# Antibody variants against a Mor-domain protein

The target is a Mor transcription activator domain-containing protein from Eubacteriales. Its site is a mostly helical surface that mixes charged and hydrophobic side chains.

Target sequence: MGYIRAEEILPAEVIELIQNYVDGTNIYIPRKQENRQEWGAKTLYRREIQSRNQLIYRDYLSGRRIKELADAYFLSEKSIQRIIRTEKMSNVGCH

Starting antibody Fv: VH: QITLKESGPTLVKPTQTLTLTCTFSGFSLTSEGIRISWIRQPPGKALEWLALINHADQKKNNPSLKSRLTVTKDTSKNQVVLTMTNMDPVDTATYYCARSSLPFEFAYWGQGTLVTVSS VL: DIQMTQSPSSLSTSVGDRVTITCRASQGIINTLAWYQQKPGKAPKLLIYEATNLQSGVASRFSGSGSGTDFTFTISSLQPEDVATYFCQQWTLFPYTFGQGTKLEIK

The predicted pose of the binder on its target:
């Protein structure tokens, strides 16, 4: 039985989102047409994660430490650092 | 419409274990930013946050009560359960369940249930 | 734990008066603070979130200000229906903690 590695077809940000629910395991991804309502729910889910990450970055800029953010948001310190890096890069052109 | 309702015994004896159930509707505990907390208020006194649980079964307990508190959920029933061991008269309070979402303020509360701990 | 200290503990004033309640955190919490109103026998009602933002459906006479450790809640013109107890609450660090409350009465 073959499988496709997630990092071969998905962006790192999507992999990190999936890791909030499962990690180190195989998952089935349903076909698009049968999951039209689920696709809408995943779009709303992505907006929820983006809103969370914007809040994490805002909290970081306001002085909260990585360890405190990790505890508050139920994330690893590595995930917090990656979120901060990603959000910082998103704002580079706004200076 | 989002609602939450607490249920369970209104009278318990000292040393007994309290079990309270929060039944909610208008949402499912499936979203990253949603958390259900238990909060209590002794008559005439300040609110005290007890515990929370989220969709991924991640939990926090108030350290002052950590060994006494267990919070669990049944997502299919839209229920969250608080278990509190070794009840004492000082634990007499109104117990609330409440929902928070990003950025984690408590916008939705149950009506509360008064639990009296007495012989 | 972050201790939240409210002042005053009670306040009696007249309809139309400006009401000011303060809340001080034992350490910096930036702006992760909420204000609640609680009437007897009722659950708390969220009024202000993130220190300054008015919750939907809440009257514009209510406002909040401050950041860091010192926060202020204001009622610009007291109404009879505002008789209640008011609490601040931080959600910066676990455990979440509430102020002891301010009981507001009308003379």
């Amino acid at each position: 039985m073959g499988y496709i590695r997630a990092e071969e077809i998905l962006p790192a940000e999507v992999i990190e989102l999936i890791q909030n629910y499962v990690d180190g395991t195989n998952i089935y991804i349903p076909r698009k047409q049968e999951n039209r309502q689920e696709w809408g729910a995943k779009t709303l889910y992505r907006r929820e994660i983006q809103s969370r990450n914007q809040l994490i970055y805002r909290d970081y800029l306001s002085g909260r430490r990585i360890k405190e953010l990790a505890d508050a948001y139920f994330l690893s310190e590595k995930s917090i650092q990656r979120i901060i890096r990603t959000e910082k890069m998103s704002n580079v052109g706004c200076h | 419409q989002i609602t939450l309702k607490e249920s369970g015994p209104t009278l318990v004896k000292p040393t007994q274990t309290l079990t309270l159930t929060c039944t909610f509707s208008g949402f499912s505990l499936t979203s990253e930013g949603i958390r259900i907390s238990w909060i209590r208020q002794p008559p005439g006194k300040a609110l005290e946050w007890l515990a929370l649980i989220n969709h991924a079964d991640q939990k926090k307990n108030n350290p002052s009560l950590k060994s006494r508190l267990t919070v669990t959920k049944d997502t299919s029933k839209n229920q969250v359960v608080l278990t509190m061991t070794n009840m004492d008269p000082v634990d007499t309070a109104t117990y609330y369940c409440a929902r928070s979402s990003l950025p984690f303020e408590f916008a939705y509360w149950g009506q509360g249930t008064l639990v009296t701990v007495s012989s | 734990d972050i201790q939240m200290t409210q002042s005053p503990s009670s306040l009696s004033t007249s309809v139309g008066d400006r009401v000011t309640i303060t809340c001080r955190a034992s350490q910096g919490i930036i702006n992760t603070l909420a204000w609640y109103q609680q009437k007897p026998g009722k659950a708390p009602k969220l009024l202000i979130y993130e220190a300054t933002n008015l919750q939907s459906g809440v009257a514009s006479r209510f406002s909040g200000s401050g950041s860091g450790t010192d926060f202020t809640f204001t009622i610009s013109s007291l109404q009879p229906e505002d008789v209640a107890t008011y609490f601040c609450q931080q959600w910066t660090l676990f455990p979440y903690t509430f102020g002891q409350g301010t009981k507001l009465e009308i003379k």

Binder residues are marked HC (heavy chain) or LC (light chain), and unmarked residues are the target's. Numbering is sequential along each chain. The site includes E48, I49, R52, L55, R58, E68, D71, A72 and Y73 in helices, with R64 and F74 in loops.

All structures and outcomes here are computed, and none is confirmed by experiment. Each mutant is compared with the parent sequence, meaning the best design up to that point.

1. Is HC Q58→I favourable or unfavourable for binding? Prediction: Strongly unfavourable. This CDR-H2 glutamine rests against F74 and hydrogen-bonds to its backbone. Isoleucine's branched hydrocarbon side chain cannot form that bond, and the mutant has no reliable modelled pose. A flexible polar residue may suit this spot better.

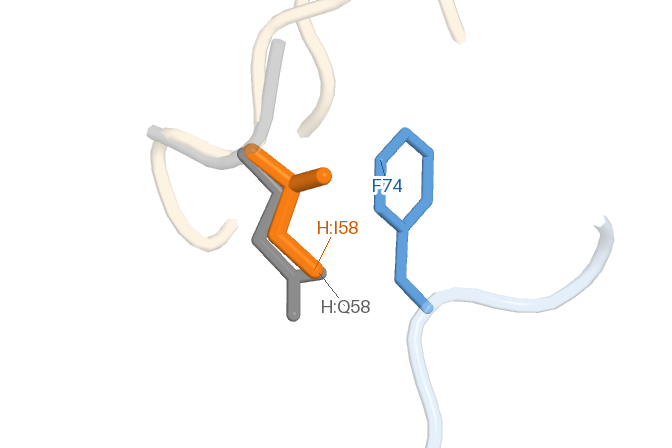
HC Q58→I beside target F74, overlaid on the parent pose, with the old side chain gray, the new one orange and the target blue. Throughout, dashed lines are the polar contacts of just the one model drawn; a bond that most other predictions lack is treated as absent in the text.

2. How would HC N54→M / HC L102→W change the interaction with the target? Prediction: It would weaken it greatly. HC N54 in CDR-H2 only grazes F74, while HC L102 in CDR-H3 lies against R52 and L55. The mutant cannot be placed with confidence. Tryptophan may be too bulky against the helix, though neither swap is tested alone.

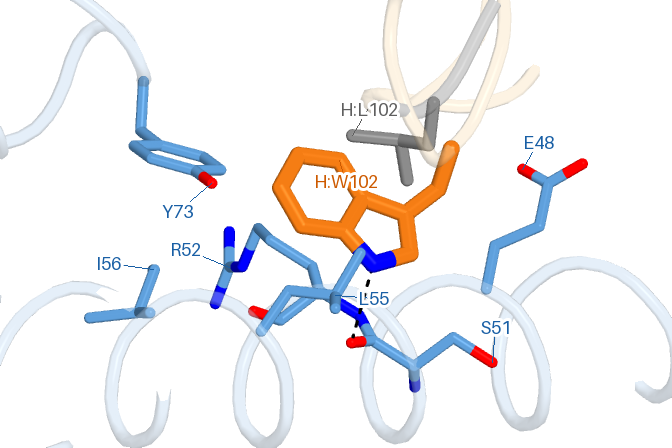
HC L102→W with target residues including R52, L55 and Y73.

3. Claim: HC L52→F / LC N31→Q makes a better predicted binder than the parent sequence. Agree or disagree? Prediction: Disagree; it binds far worse. HC L52 in CDR-H2 meets F74, and LC N31 in CDR-L1 scarcely reaches R58. No dependable pose emerges with the swaps. A rigid ring could crowd F74, but the light-chain change may also contribute.

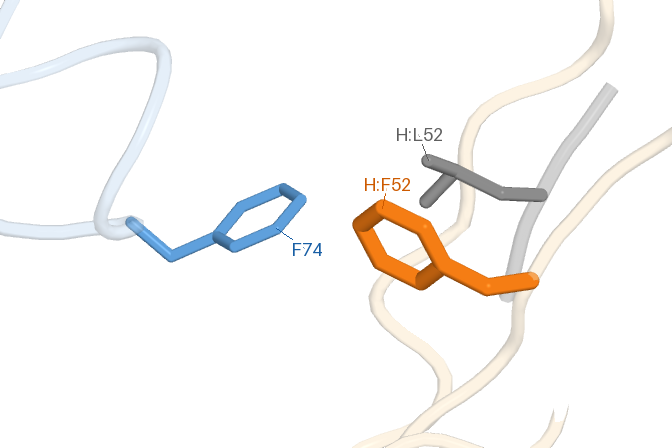
HC L52→F next to target F74.

4. For HC K60→Y, in which direction does binding move, if at all? Prediction: Sharply downward. This CDR-H2 lysine forms a salt bridge with D71 and lies along F74. Tyrosine offers a ring but no positive charge, and the mutant's placement is uncertain. Losing the charge pair is a plausible cause.

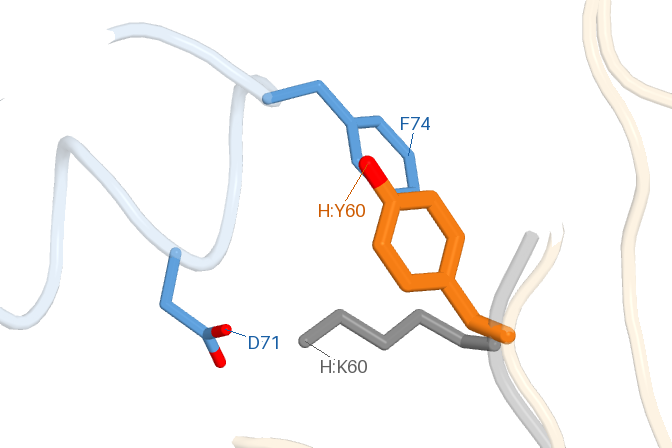
HC K60→Y overlaid on the parent pose, with target D71 and F74.

5. Judge HC L52→Q / HC L102→M: does binding drop? Prediction: Yes, it drops steeply. HC L52 supplies nonpolar contact with F74, as HC L102 does with R52 and L55. Glutamine adds polarity and methionine flexibility, and no convincing complex results. Either swap could loosen the fit that leucine provides.

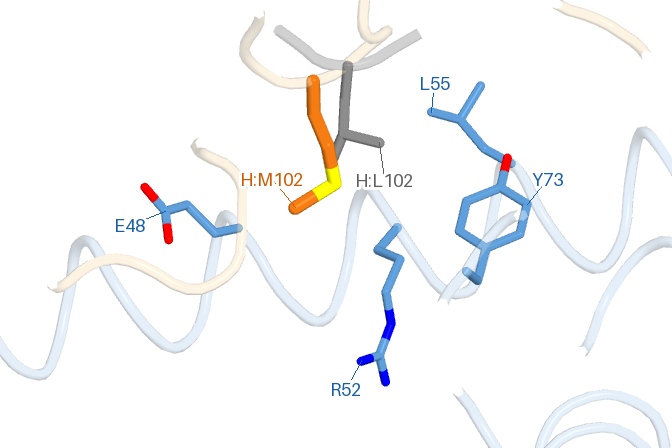
HC L102→M among target E48, R52, L55 and Y73.

6. Imagine a binder that differs from the parent sequence only by HC Q58→W. How would its affinity compare? Prediction: Much lower. A large aromatic group replaces the glutamine that contacts F74 and its backbone, leaving the pose unresolved. Together with the isoleucine mutant, this suggests that bulky hydrophobic residues fit poorly here.

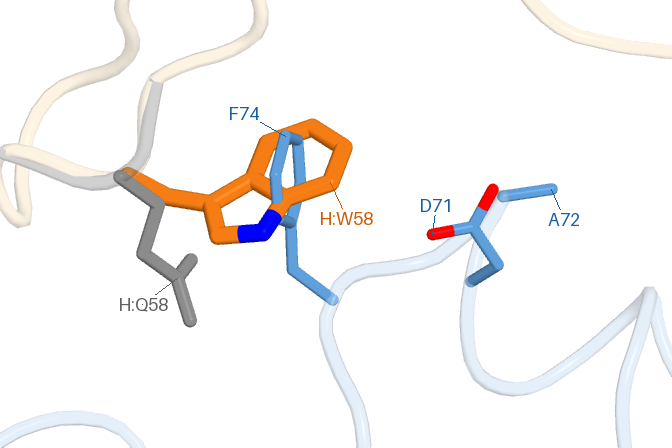
HC Q58→W overlaid on the parent pose, near target D71, A72 and F74.

7. Is HC R35→I / HC F104→M favourable or unfavourable for binding? Prediction: Unfavourable. HC R35 in CDR-H1 hydrogen-bonds to the A72 backbone and leans on F74, while HC F104 in CDR-H3 sits against Y73. The swaps remove a hydrogen-bond donor and an aromatic ring. Either loss may matter, and the mutant gives no trustworthy pose to inspect.

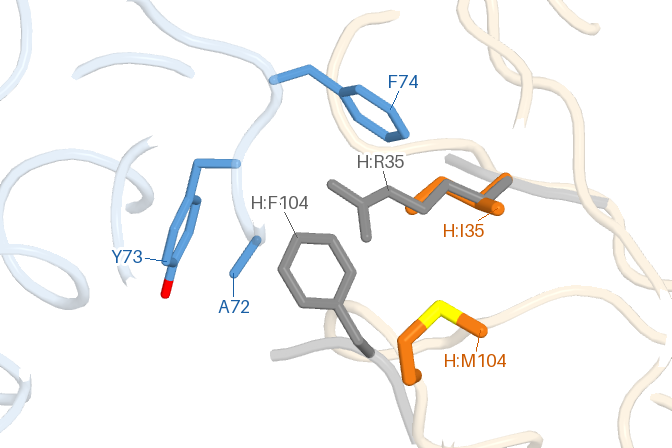
HC R35→I / HC F104→M overlaid on the parent pose, with target A72, Y73 and F74.

8. How would HC E32→L change the interaction with the target? Prediction: It would strengthen it greatly. The CDR-H1 glutamate touches I49 and forms a salt bridge with R52. Leucine gives up that bridge but nestles among Y45, E48, I49 and R52, and its backbone hydrogen-bonds to E48. This patch apparently rewards nonpolar contact, which the carbon stems of charged residues can also offer. Removing a negative charge near E48 may help too. This mutant becomes the parent sequence.

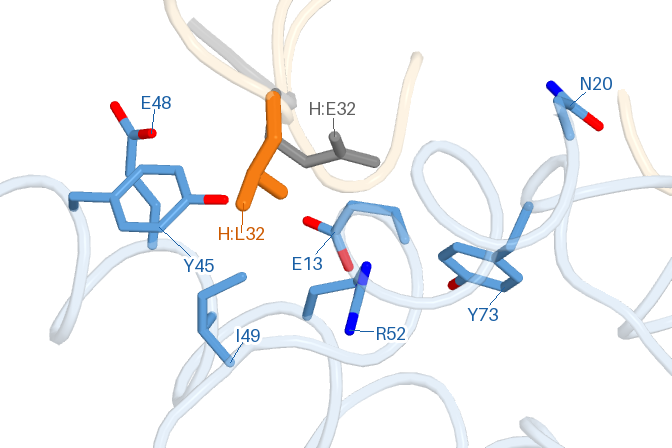
HC E32→L with target residues including Y45, E48, I49 and R52.

9. Claim: HC K59→V / LC T32→K improves predicted binding. Agree or disagree? Prediction: Agree, it binds better. HC position 59 in CDR-H2 only brushes F74 with either side chain. In CDR-L1, LC T32 hardly reaches R64, whereas the longer lysine forms a salt bridge with D59. That bridge is the likelier source of the gain, although it is not isolated. There are apparent costs: LC K32 lies near the like-charged R58, and LC E50 near D59. HC Q58 also loses its bond to the F74 backbone, so that bond seems dispensable here, and HC P103 eases off L55. Both swaps carry forward.

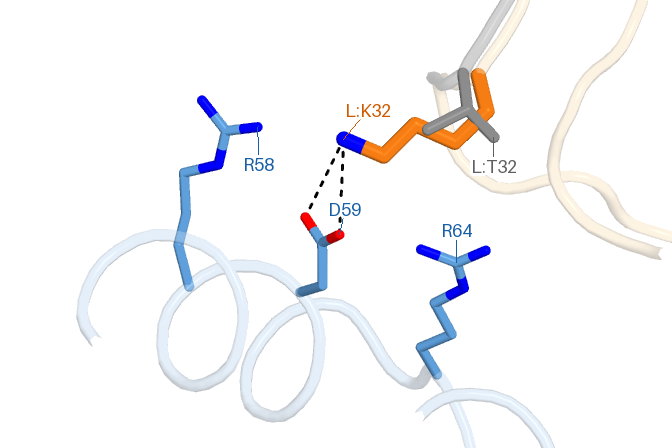
LC T32→K with target R58, D59 and R64.

10. For HC P103→A / LC F94→R, in which direction does binding move, if at all? Prediction: Downward, by a wide margin. HC P103 in CDR-H3 now just skims L55, and LC F94 in CDR-L3 rests on D71. Arginine might seem a natural partner for that aspartate, yet the mutant has no well-defined pose. The loss of either proline's rigidity or the aromatic surface could be responsible.

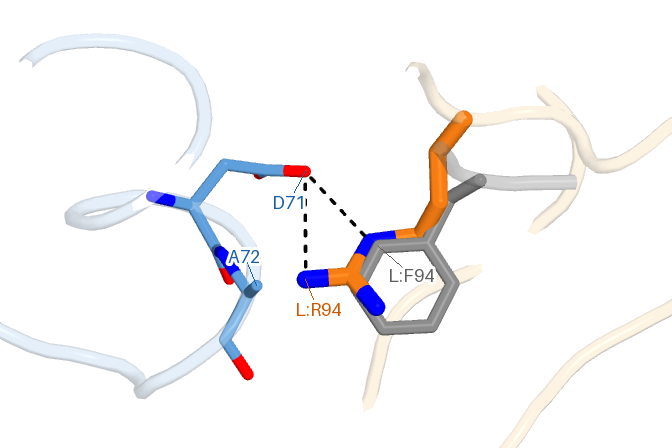
LC F94→R beside target D71 and A72.

11. Judge HC R35→E / LC E50→G: does binding drop? Prediction: Yes, it drops heavily. Glutamate cannot donate the hydrogen bond that HC R35 gives the A72 backbone, and glycine removes the CDR-L2 salt bridge from LC E50 to R58. The complex is no longer modelled reliably. Any relief of repulsion near D59 seems outweighed, though the two swaps cannot be separated.

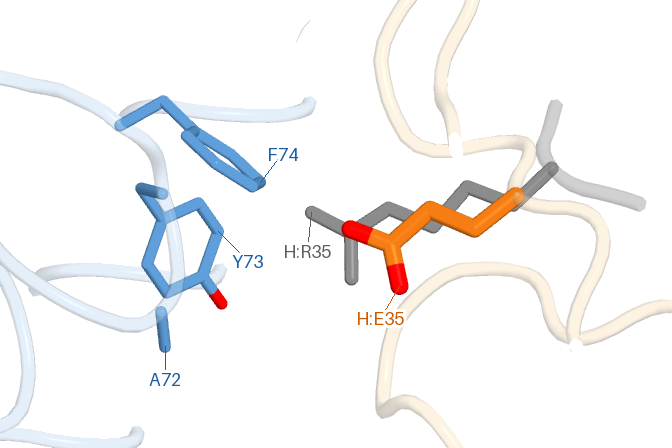
HC R35→E with target A72, Y73 and F74.

12. Imagine changing the parent sequence only by HC L32→V. How would its affinity compare? Prediction: Roughly unchanged. The shorter valine still meets E48, I49 and R52 but loses the Y45 contact and the backbone hydrogen bond to E48. Elsewhere, HC L102 picks up S51. Nonpolar contact with the middle of this patch appears sufficient. The parent sequence keeps leucine.

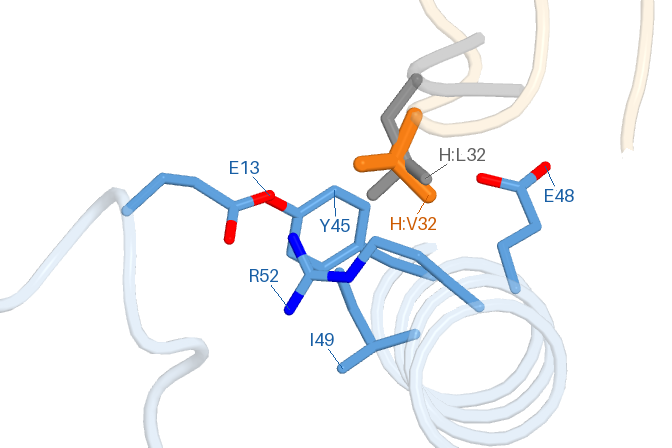
HC L32→V with target residues including Y45, E48, I49 and R52.

13. Is HC R35→K favourable or unfavourable for binding? Prediction: Strongly unfavourable. Lysine preserves the positive charge and the contact with F74, but the hydrogen bond to the A72 backbone disappears. This single swap suggests that charge is not enough, and that the reach and bonding geometry of arginine's guanidinium group matter.

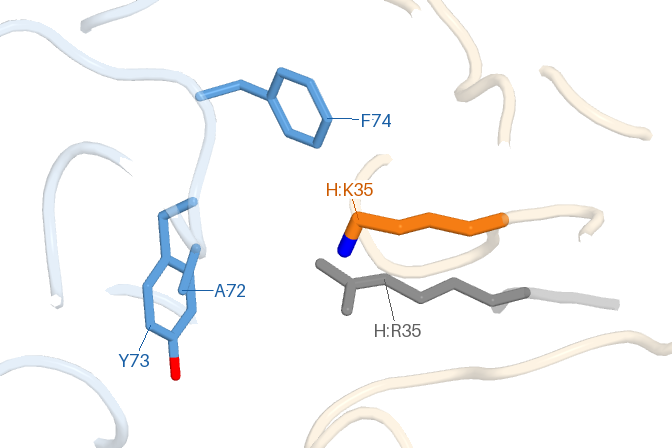
HC R35→K near target A72, Y73 and F74.

14. How would HC R35→Q / HC Q58→R change the interaction? Prediction: It would weaken it. The shorter HC Q35 makes only glancing contact with A72 and F74. HC R58 stays against F74 and regains the bond to its backbone, while HC S31 loses its hydrogen bond to E48 and HC L32 leaves Y45. Given the lysine mutant, removing HC R35 is the probable cause.

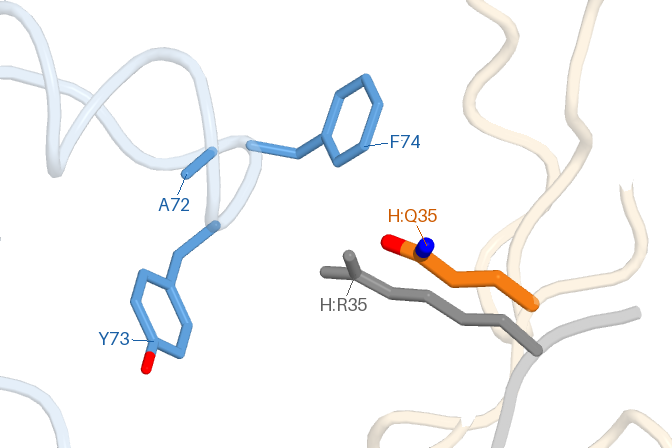
HC R35→Q alongside target A72, Y73 and F74.

15. Claim: LC W91→Y / LC T92→H makes a better predicted binder than the parent sequence. Agree or disagree? Prediction: Agree, it binds better. Both positions are in CDR-L3, and LC position 91 stays at the fringe of R64. LC T92 bonds to R64 only through its backbone. Histidine keeps that bond, adds a side-chain hydrogen bond to R64 and lays its ring against R64 and E68. Meanwhile, LC I30 shifts from S62 to D59. The contacts point to histidine, but tyrosine may share the credit. Both swaps are kept.

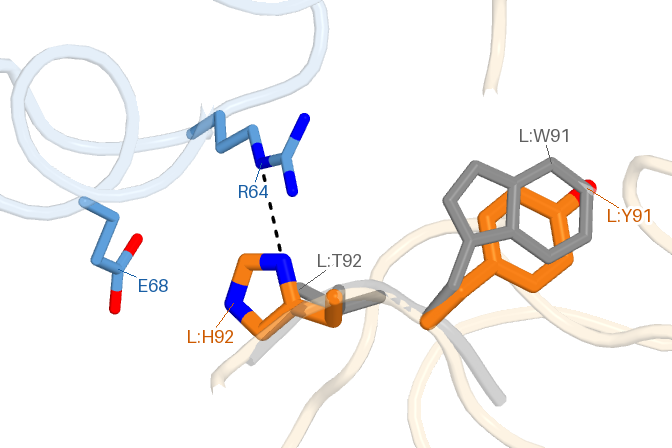
LC W91→Y / LC T92→H with target R64 and E68.

The best design overall is mutant 15, which carries HC E32→L / HC K59→V / LC T32→K / LC W91→Y / LC T92→H. It is predicted to bind far better than the starting antibody, and its interface is modelled with confidence.

Final sequence: VH: QITLKESGPTLVKPTQTLTLTCTFSGFSLTSLGIRISWIRQPPGKALEWLALINHADQVKNNPSLKSRLTVTKDTSKNQVVLTMTNMDPVDTATYYCARSSLPFEFAYWGQGTLVTVSS VL: DIQMTQSPSSLSTSVGDRVTITCRASQGIINKLAWYQQKPGKAPKLLIYEATNLQSGVASRFSGSGSGTDFTFTISSLQPEDVATYFCQQYHLFPYTFGQGTKLEIK

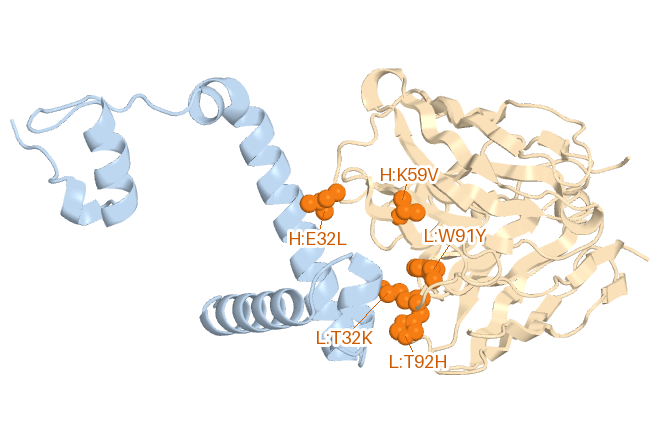
The whole final complex, with the target pale blue, the binder pale orange and the side chains that differ from the start as orange spheres.

What does this target want from a binder? Around D71, A72 and F74, the predictions favour HC R35 for bonding to the target backbone, HC K60 for its salt bridge and the polar HC Q58. Against I49 and R52, they favour leucine or valine at HC position 32. Paired swaps give less direct support to the positive LC K32 near D59, the hydrogen-bonding ring of LC H92 at R64 and E68, and the acidic LC E50 opposite R58. The same caution applies to keeping the nonpolar HC L52, HC L102, HC P103, HC F104 and LC F94.

The predictions argue against glutamate at HC position 32, bulky hydrophobic residues at HC position 58, tyrosine at HC position 60, and replacing HC R35, even with lysine.